# Replacements in an antibody Fv against PilT

This site on PilT, the twitching motility protein of Gammaproteobacteria, posed a mixed chemical problem. Its helices presented hydrophobic side chains, while the adjoining loops carried carboxylates and backbone polar groups, which are costly to take out of water.

Target sequence: MKRLLLDTHALLWWLIDDACLGANAKRQIADPSNAVYVSAASIWEISIKQALGKLTLPEDIFTIIEAEDFLPLPMDAFHCQQAGQLPPHHQDPFDRMLIAQAQAEGLTLISADAVFPQYGIRVADARR

Starting Fv: VH: EVQLVQSGAEVKKPGESLKISCKGSGYRSSMGIIGWVRQMPGKGLEWMGIILFYNSDTRYSPSFQGQVTISADKSISTAYLQWSSLKASDTAMYYCARSRSVYILDARFNYWGQGTLVTVSS VL: QSVLTQPPSVSGAPGQRVTISCTGSSSNIGAGAEVHWYQQLPGTAPKLLIYGDNNRPSGVPDRFSGSKSGTSASLAITGLQSEDEADYYCQSVDSSTLYLVFGGGTKLTVL

A model of the two together, with the target as the first chain:
Amino acid sequence: MKRLLLDTHALLWWLIDDACLGANAKRQIADPSNAVYVSAASIWEISIKQALGKLTLPEDIFTIIEAEDFLPLPMDAFHCQQAGQLPPHHQDPFDRMLIAQAQAEGLTLISADAVFPQYGIRVADARR
Amino acid sequence: EVQLVQSGAEVKKPGESLKISCKGSGYRSSMGIIGWVRQMPGKGLEWMGIILFYNSDTRYSPSFQGQVTISADKSISTAYLQWSSLKASDTAMYYCARSRSVYILDARFNYWGQGTLVTVSS
Amino acid sequence: QSVLTQPPSVSGAPGQRVTISCTGSSSNIGAGAEVHWYQQLPGTAPKLLIYGDNNRPSGVPDRFSGSKSGTSASLAITGLQSEDEADYYCQSVDSSTLYLVFGGGTKLTVL
């Protein structure tokens, strides 16, 4: 049993079966023995980018996400404090929140971002 | 491994009702988009309609609108194709197919059931 | 016009290259809709062969490739083998109606 956290791109690639999502990543996400989390930070990022017209996805994307058998991961004050204290390898506040949550909750982050391993968290390559 | 298992072959008479099933397994509960496809003997593939599992919205080909009912039971990961009154011209192979993409403009059928042969004759 | 047009048959000798055309219209392929290809071996269900114009699912050999230009798409098969003898279908979506459309199918014979 693995405890996985999807970064925002990995979540979107999963939902539309994008070719960017690798076969190993797909197998891990699909395995019902694995706990797969989606952070409120990813929901927030998607909402902002959709409002700005930067995403070409169905308008009901949040209903689609809710229909998936994923575990919601809320943000709490500890996550927020930890995200602010991270070393400045990464500047994106949504990614910093995902890093902080992966650290605090002991989750393996599924991501293609080459910077995330610099924080000493376990990262599974989303493209593999 | 993702599987779509369809109900068995049917031999029916004109005017009878029929409901055939397509059960998914091997993944989490999301079925994405399920489509039903007819293949008449010696003919090509014909799209009948789809169901979006997340909200049960259905979309029918104009040729099949009002002729069949597509439905789903999300709790058992099963889609259905139903006729209220079969005709001899409904004799065909019927496939269910799953699109993993939830976006209809990207709909492509990654997984296919084994087919259900429906024979309608007096 | 929502029906995709394919030649009814094509043939080739082992090792040769064949192409199968799929001609659509301004409302489907010509509007930028993606084209997907299916292989149907005799007596079996169809199998996804190419998706999103030119992506191969896992397990599909690289001798299968797709392309799209204008209102048409093409499936190319190089190094033709006897097991490639099958029916091939293209599929797209009409961008204005959101109806799925299939080609009529092409029977490939390996000589």

All structures and changes in binding came from computed models, not from measurement. Binder residues are marked VH or VL, and unmarked residues belong to PilT. Numbering is sequential along each chain and follows no antibody scheme.

## VH G32R and Y103L

With VH G32R in CDR-H1 and VH Y103L in CDR-H3, the complex was predicted to form more readily than with the starting Fv. The glycine had made no lasting contact, whereas the arginine formed a salt bridge with E68, which lost its hydrogen bond to VH S30. The leucine kept the tyrosine's contact with P58 and also reached I16. Either replacement could have supplied the gain, and both entered the working design.

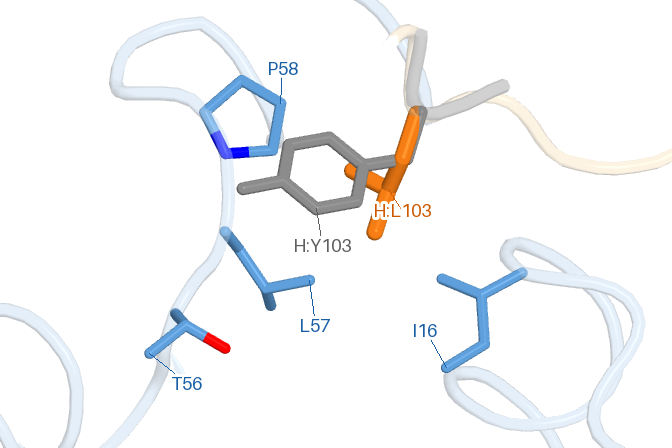
VH Y103L is shown with the old side chain in gray, the new one in orange, and PilT I16, T56, L57 and P58 in blue. In every panel, a dashed line is a polar contact in that particular model; the text follows the consensus of the predictions, so the two can differ.

## VH R28V and R100Y

In the mutant carrying VH R28V in CDR-H1 and VH R100Y in CDR-H3, predicted engagement faded sharply. VH R28 had hydrogen-bonded to the backbone of I29, N34 and D69 and paired with the D69 carboxylate, while VH R100 had paired with D17. The mutant could not be placed reliably, so its contacts were unknown, and it was set aside.

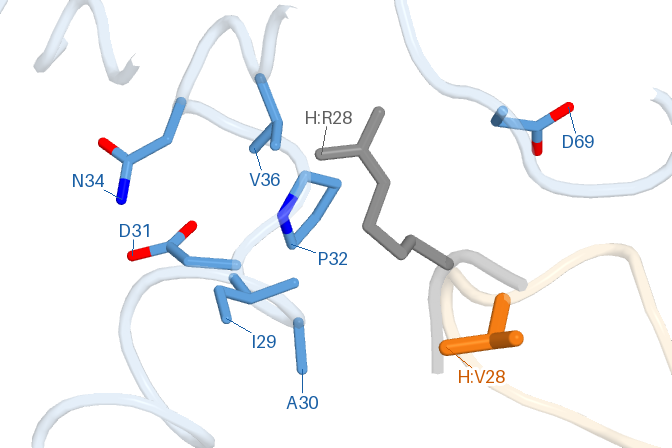
VH R28V is shown with PilT I29, A30, D31, P32, N34, V36 and D69.

## VH R108K

Judged against the working design, the modelled hold of the VH R108K mutant was looser. This CDR-H3 arginine had bound both the carboxylate and the backbone of D17. Lysine still lay against D17 but made neither bond, turning to the I16 backbone instead. Charge alone apparently could not replace the branched guanidinium group, and arginine stayed.

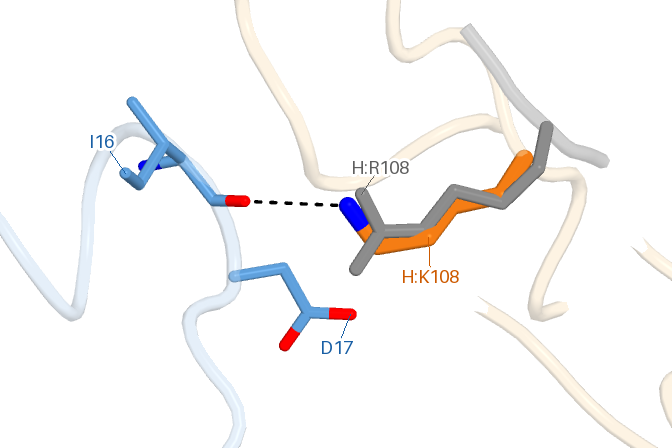
VH R108K is shown with PilT I16 and D17.

## VH D106L

After VH D106L in CDR-H3, the complex was expected to form more readily. The aspartate had had no consistent partner, whereas leucine settled against I16. Elsewhere, VH R28 gained packing with D69, and VL N55 with A19. Covering a hydrophobic side chain probably helped, as may removing a negative charge near an acidic site. The replacement joined the working design.

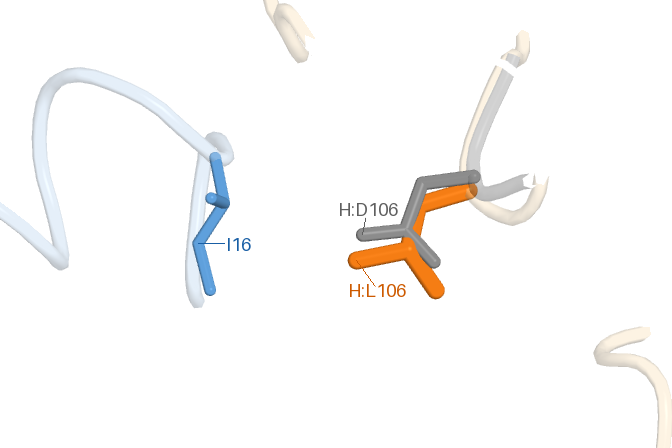
VH D106L is shown with PilT I16.

## VH S29G and N110P

With VH S29G in CDR-H1 and VH N110P in CDR-H3, predicted engagement faded. Serine had only brushed E68 and D69, and glycine likewise grazed them and A67. Proline, which has no hydrogen-bond donor, lost the asparagine's bond to D17 and found no stable contact in exchange. The pair was not kept.

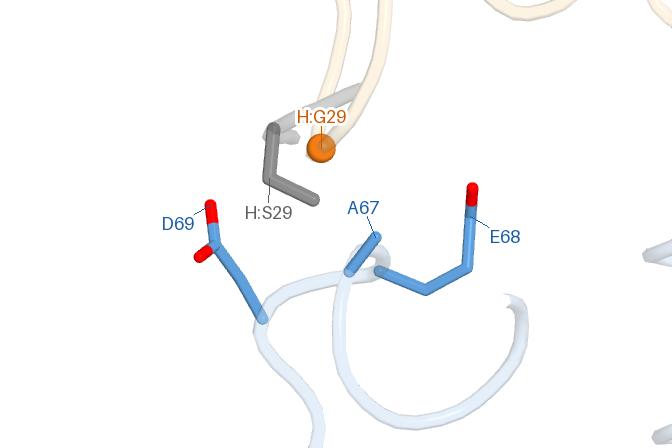
VH S29G is shown with PilT A67, E68 and D69.

## VH S29G

With VH S29G alone, the computed hold was firmer than the working design's. In place of the serine's glancing contacts, the glycine backbone hydrogen-bonded to D69, perhaps because the loop could bend or approach more freely without a side chain. The replacement was carried forward, and the comparison pointed to VH N110P as the liability in the preceding pair.

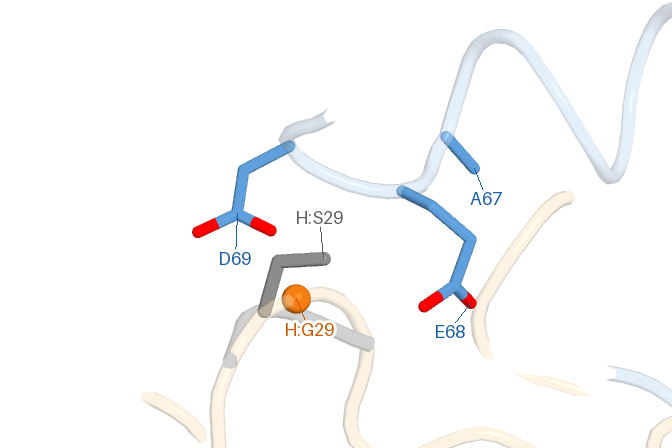
VH S29G is shown on its own with PilT A67, E68 and D69.

## VH N110S

When the binder underwent VH N110S, the complex was predicted to form less readily. Serine only skimmed D17, apparently too short to reproduce the asparagine's hydrogen bond. A new bond from VH R32 to the L15 backbone did not make up the difference, and asparagine stayed.

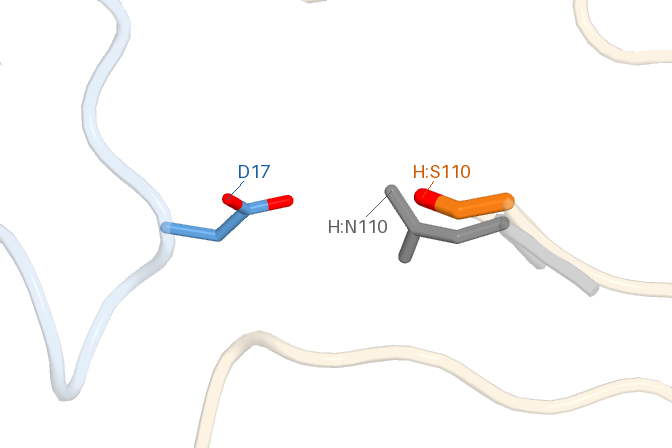
VH N110S is shown with PilT D17.

## VH G29H

The VH G29H mutant's modelled engagement weakened. Where glycine had offered just its backbone bond to D69, histidine lay against W14, E68, D69 and F70 and bonded to the backbone of I29 and D69. Its neighbour VH R28 gained contact with P32 but lost its I29 bond and its packing with D69. The ring seemed to compete with that arginine, and glycine was retained.

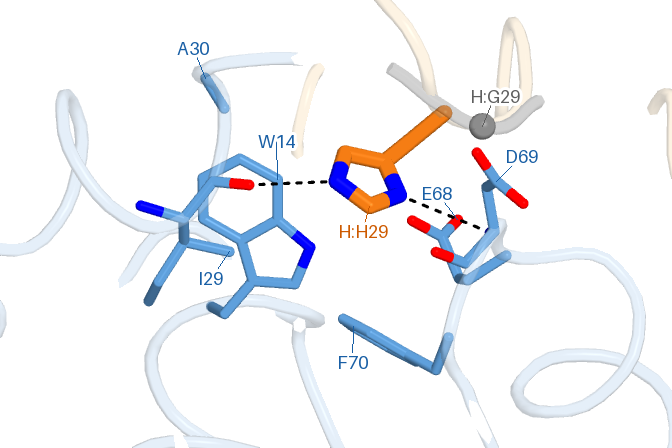
VH G29H is shown with PilT W14, I29, A30, E68, D69 and F70.

## VH N110Y

Compared with the working design, the VH N110Y mutant had a looser predicted hold. Tyrosine lost the D17 hydrogen bond and found no other partner. Packing also lapsed between VH R28 and D69 and between VH R100 and W14. Proline, serine and tyrosine had all given up the same bond, suggesting that the retained asparagine had the reach and donor geometry to suit D17.

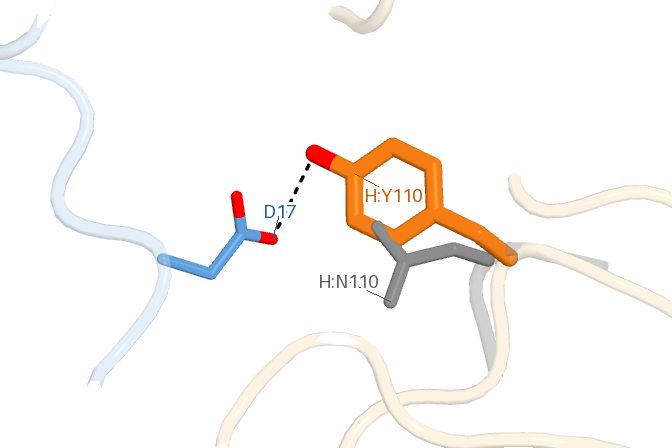
VH N110Y is shown with PilT D17.

## VH S30G and R32L

With VH S30G and VH R32L in CDR-H1, the complex was expected to form far less readily. Glycine gave up the serine's faint contact with A67 and E68, and leucine scarcely reached E68, with no charge to sustain the salt bridge. VH R28 also lost its salt bridge to D69, and VH Y54 its contact with T63. Lost charge pairing was a plausible cause, though the replacements were not separated. Neither was kept.

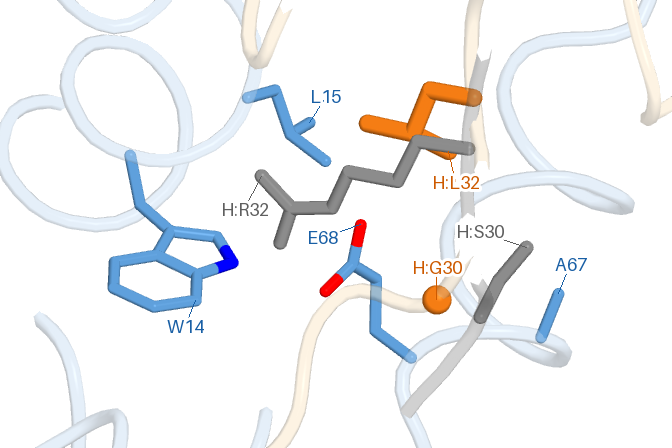
VH R32L and S30G are shown with PilT W14, L15, A67 and E68.

## VH R100Y and R108Q

Predicted engagement fell steeply for the mutant combining VH R100Y and VH R108Q. Tyrosine preserved the packing with W14 and D17, and glutamine hydrogen-bonded to D17, but neither could form the salt bridge its arginine had made. The bonds from VH S101 to I16 and VH N110 to D17 also disappeared, as did the VH R28 salt bridge with D69. Leaving D17 without a positive partner probably cost a great deal, and the pair was dropped.

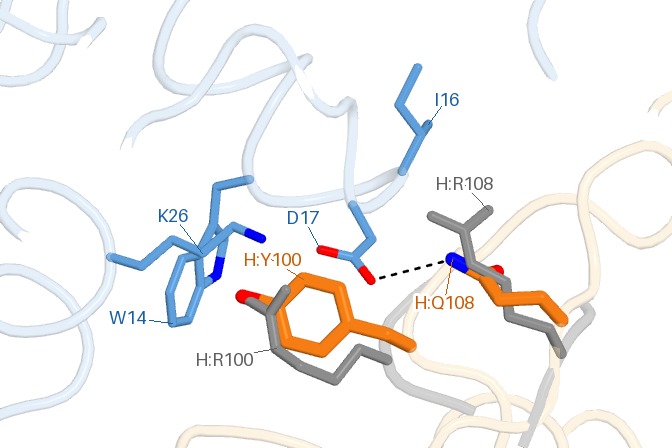
VH R100Y and R108Q are shown with PilT W14, I16, D17 and K26.

## VH R28K

The VH R28K mutant's modelled hold was about as firm as the working design's. Arginine had bonded to the backbone of I29, D31 and N34 and formed a salt bridge with D69. Lysine made none of these bonds, but stayed against A30 and V36 and also met W14, I29 and F70. That packing may have offset the polar losses. The working design kept arginine.

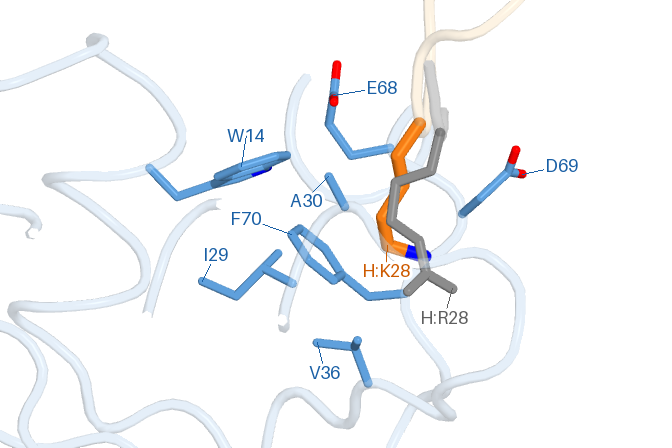
VH R28K is shown with PilT W14, I29, A30, V36, E68, D69 and F70.

## VH R32W and L106V

After VH R32W and VH L106V, the complex was predicted to form much less readily. Tryptophan rested against I64 and E68 and exchanged the E68 salt bridge for a hydrogen bond. The shorter valine hardly reached I16, and VH Y54 lost contact with T63. The missing charge and the reduced hydrophobic cover could each have contributed, and neither replacement was adopted.

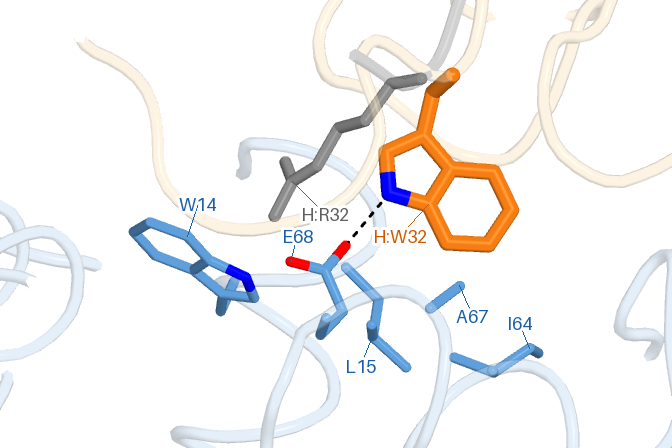
VH R32W is shown with PilT W14, L15, I64, A67 and E68.

## VH Y54I and S101Y

With VH Y54I in CDR-H2 and VH S101Y in CDR-H3, computed engagement faded greatly. VH Y54 had hydrogen-bonded to D60 and lain across D60, T63 and I64, while VH S101 had sat against I16 and bonded to its backbone. Isoleucine lacks a hydroxyl, and tyrosine may have been too bulky for the serine's place, but no dependable structure emerged to support either explanation. The working design was unchanged.

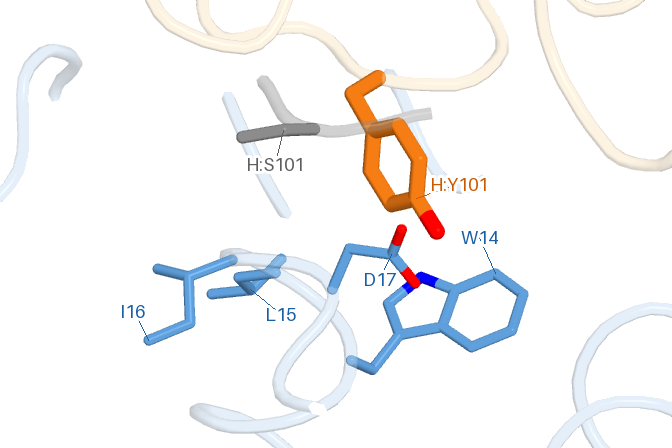
VH S101Y is shown with PilT W14, L15, I16 and D17.

## VH G29I

Against the working design, the VH G29I mutant's predicted hold was looser. Isoleucine lost the glycine's backbone bond to D69 and made no persistent contact. VH R28 lost its bond to the D31 backbone, although VH Y27 gained contact with P32. Glycine stayed, having outranked serine, histidine and isoleucine, which suggested that this loop fitted best with no side chain here.

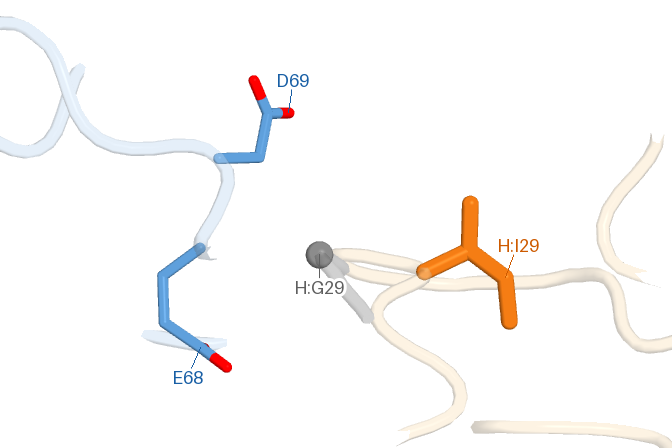
VH G29I is shown with PilT E68 and D69.

## VH R100V

With VH R100V, the complex was expected to form about as readily as before. Valine still lay against D17 but gave up the salt bridge and the W14 contact. This charge therefore seemed dispensable while VH R108 remained, hinting that the earlier pairs containing VH R100Y had suffered from their other replacement, though tyrosine was never tried alone. Arginine remained in the working design.

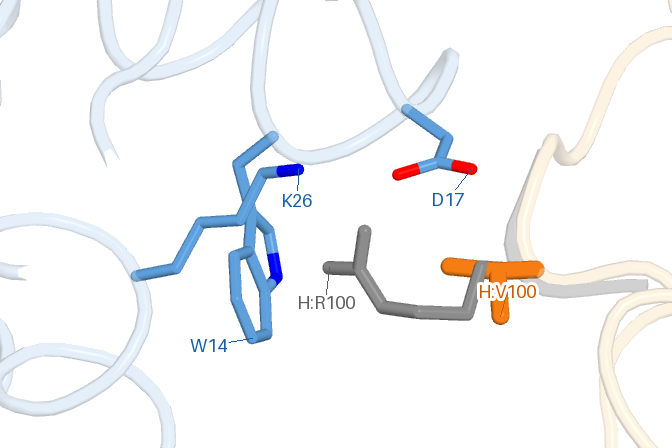
VH R100V is shown with PilT W14, D17 and K26.

## VH R28D and S30T

Modelled engagement declined for the mutant carrying VH R28D and VH S30T. Aspartate lost the arginine's backbone bonds and salt bridge and only grazed W14 and A30. Threonine lay against E68 and hydrogen-bonded to it, where serine had made only light contact. VH Y27 gained contact with A30, and VH Y54 lost it with T63. A short acidic side chain plausibly suited the surroundings of D69 poorly, although its effect was not isolated. The pair was not kept.

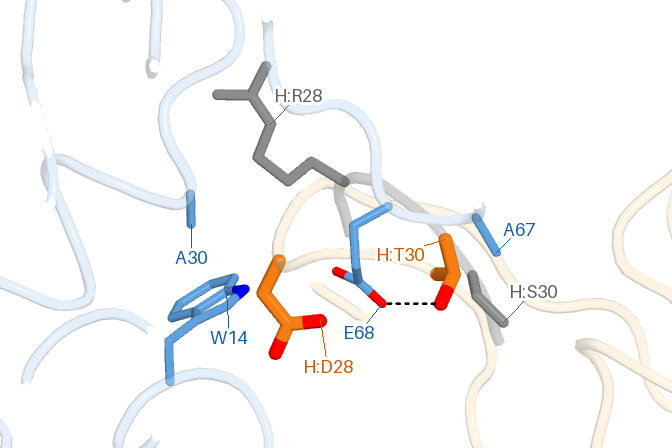
VH R28D and S30T are shown with PilT W14, A30, A67 and E68, with the old binder laid onto the new pose.

## The final design

The best design combined VH S29G, G32R, Y103L and D106L. It was predicted to bind far better than the starting Fv, and its interface was modelled with confidence.

Final Fv: VH: EVQLVQSGAEVKKPGESLKISCKGSGYRGSMRIIGWVRQMPGKGLEWMGIILFYNSDTRYSPSFQGQVTISADKSISTAYLQWSSLKASDTAMYYCARSRSVLILLARFNYWGQGTLVTVSS VL: QSVLTQPPSVSGAPGQRVTISCTGSSSNIGAGAEVHWYQQLPGTAPKLLIYGDNNRPSGVPDRFSGSKSGTSASLAITGLQSEDEADYYCQSVDSSTLYLVFGGGTKLTVL

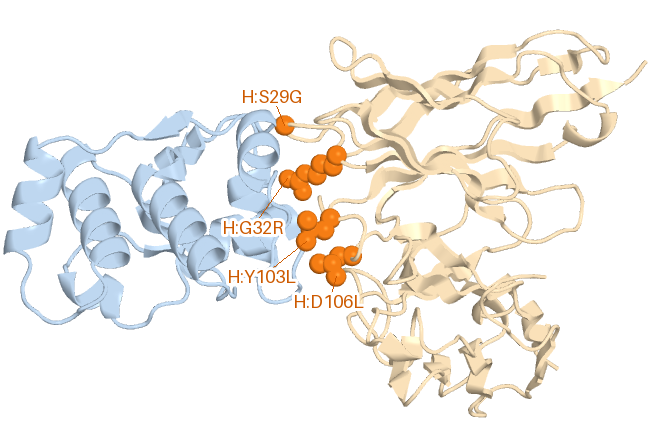
The whole final complex is shown with PilT in pale blue, the Fv in pale orange, and side chains that differ from the start as orange spheres.

## What the predictions favored

VH carried most of the interface, with framework VL Y51 and CDR-L2 VL N55 resting against A19. At the acidic loops, the predictions favored arginine at VH 108 and asparagine at VH 110 facing D17, and designs with arginine at VH 32 facing E68. VH 28 suited a long basic side chain, either arginine or lysine, beside a glycine at VH 29. VH 100 was more permissive, accepting valine in place of arginine.

At the hydrophobic surface, the predictions favored leucine at VH 106 against I16. The best design also placed VH L103 against I16 and P58, VH V102 against L15 and I64, VH Y54 across D60, T63 and I64, and the small VH S101 at the I16 backbone, though none of these was varied alone.

The changes to avoid were a side chain at VH 29, loss of the amide at VH 110, lysine at VH 108, and combinations that removed the positive charge from VH 28, 32 or 108. Added packing tended to be favored where it left the neighbouring polar bonds intact.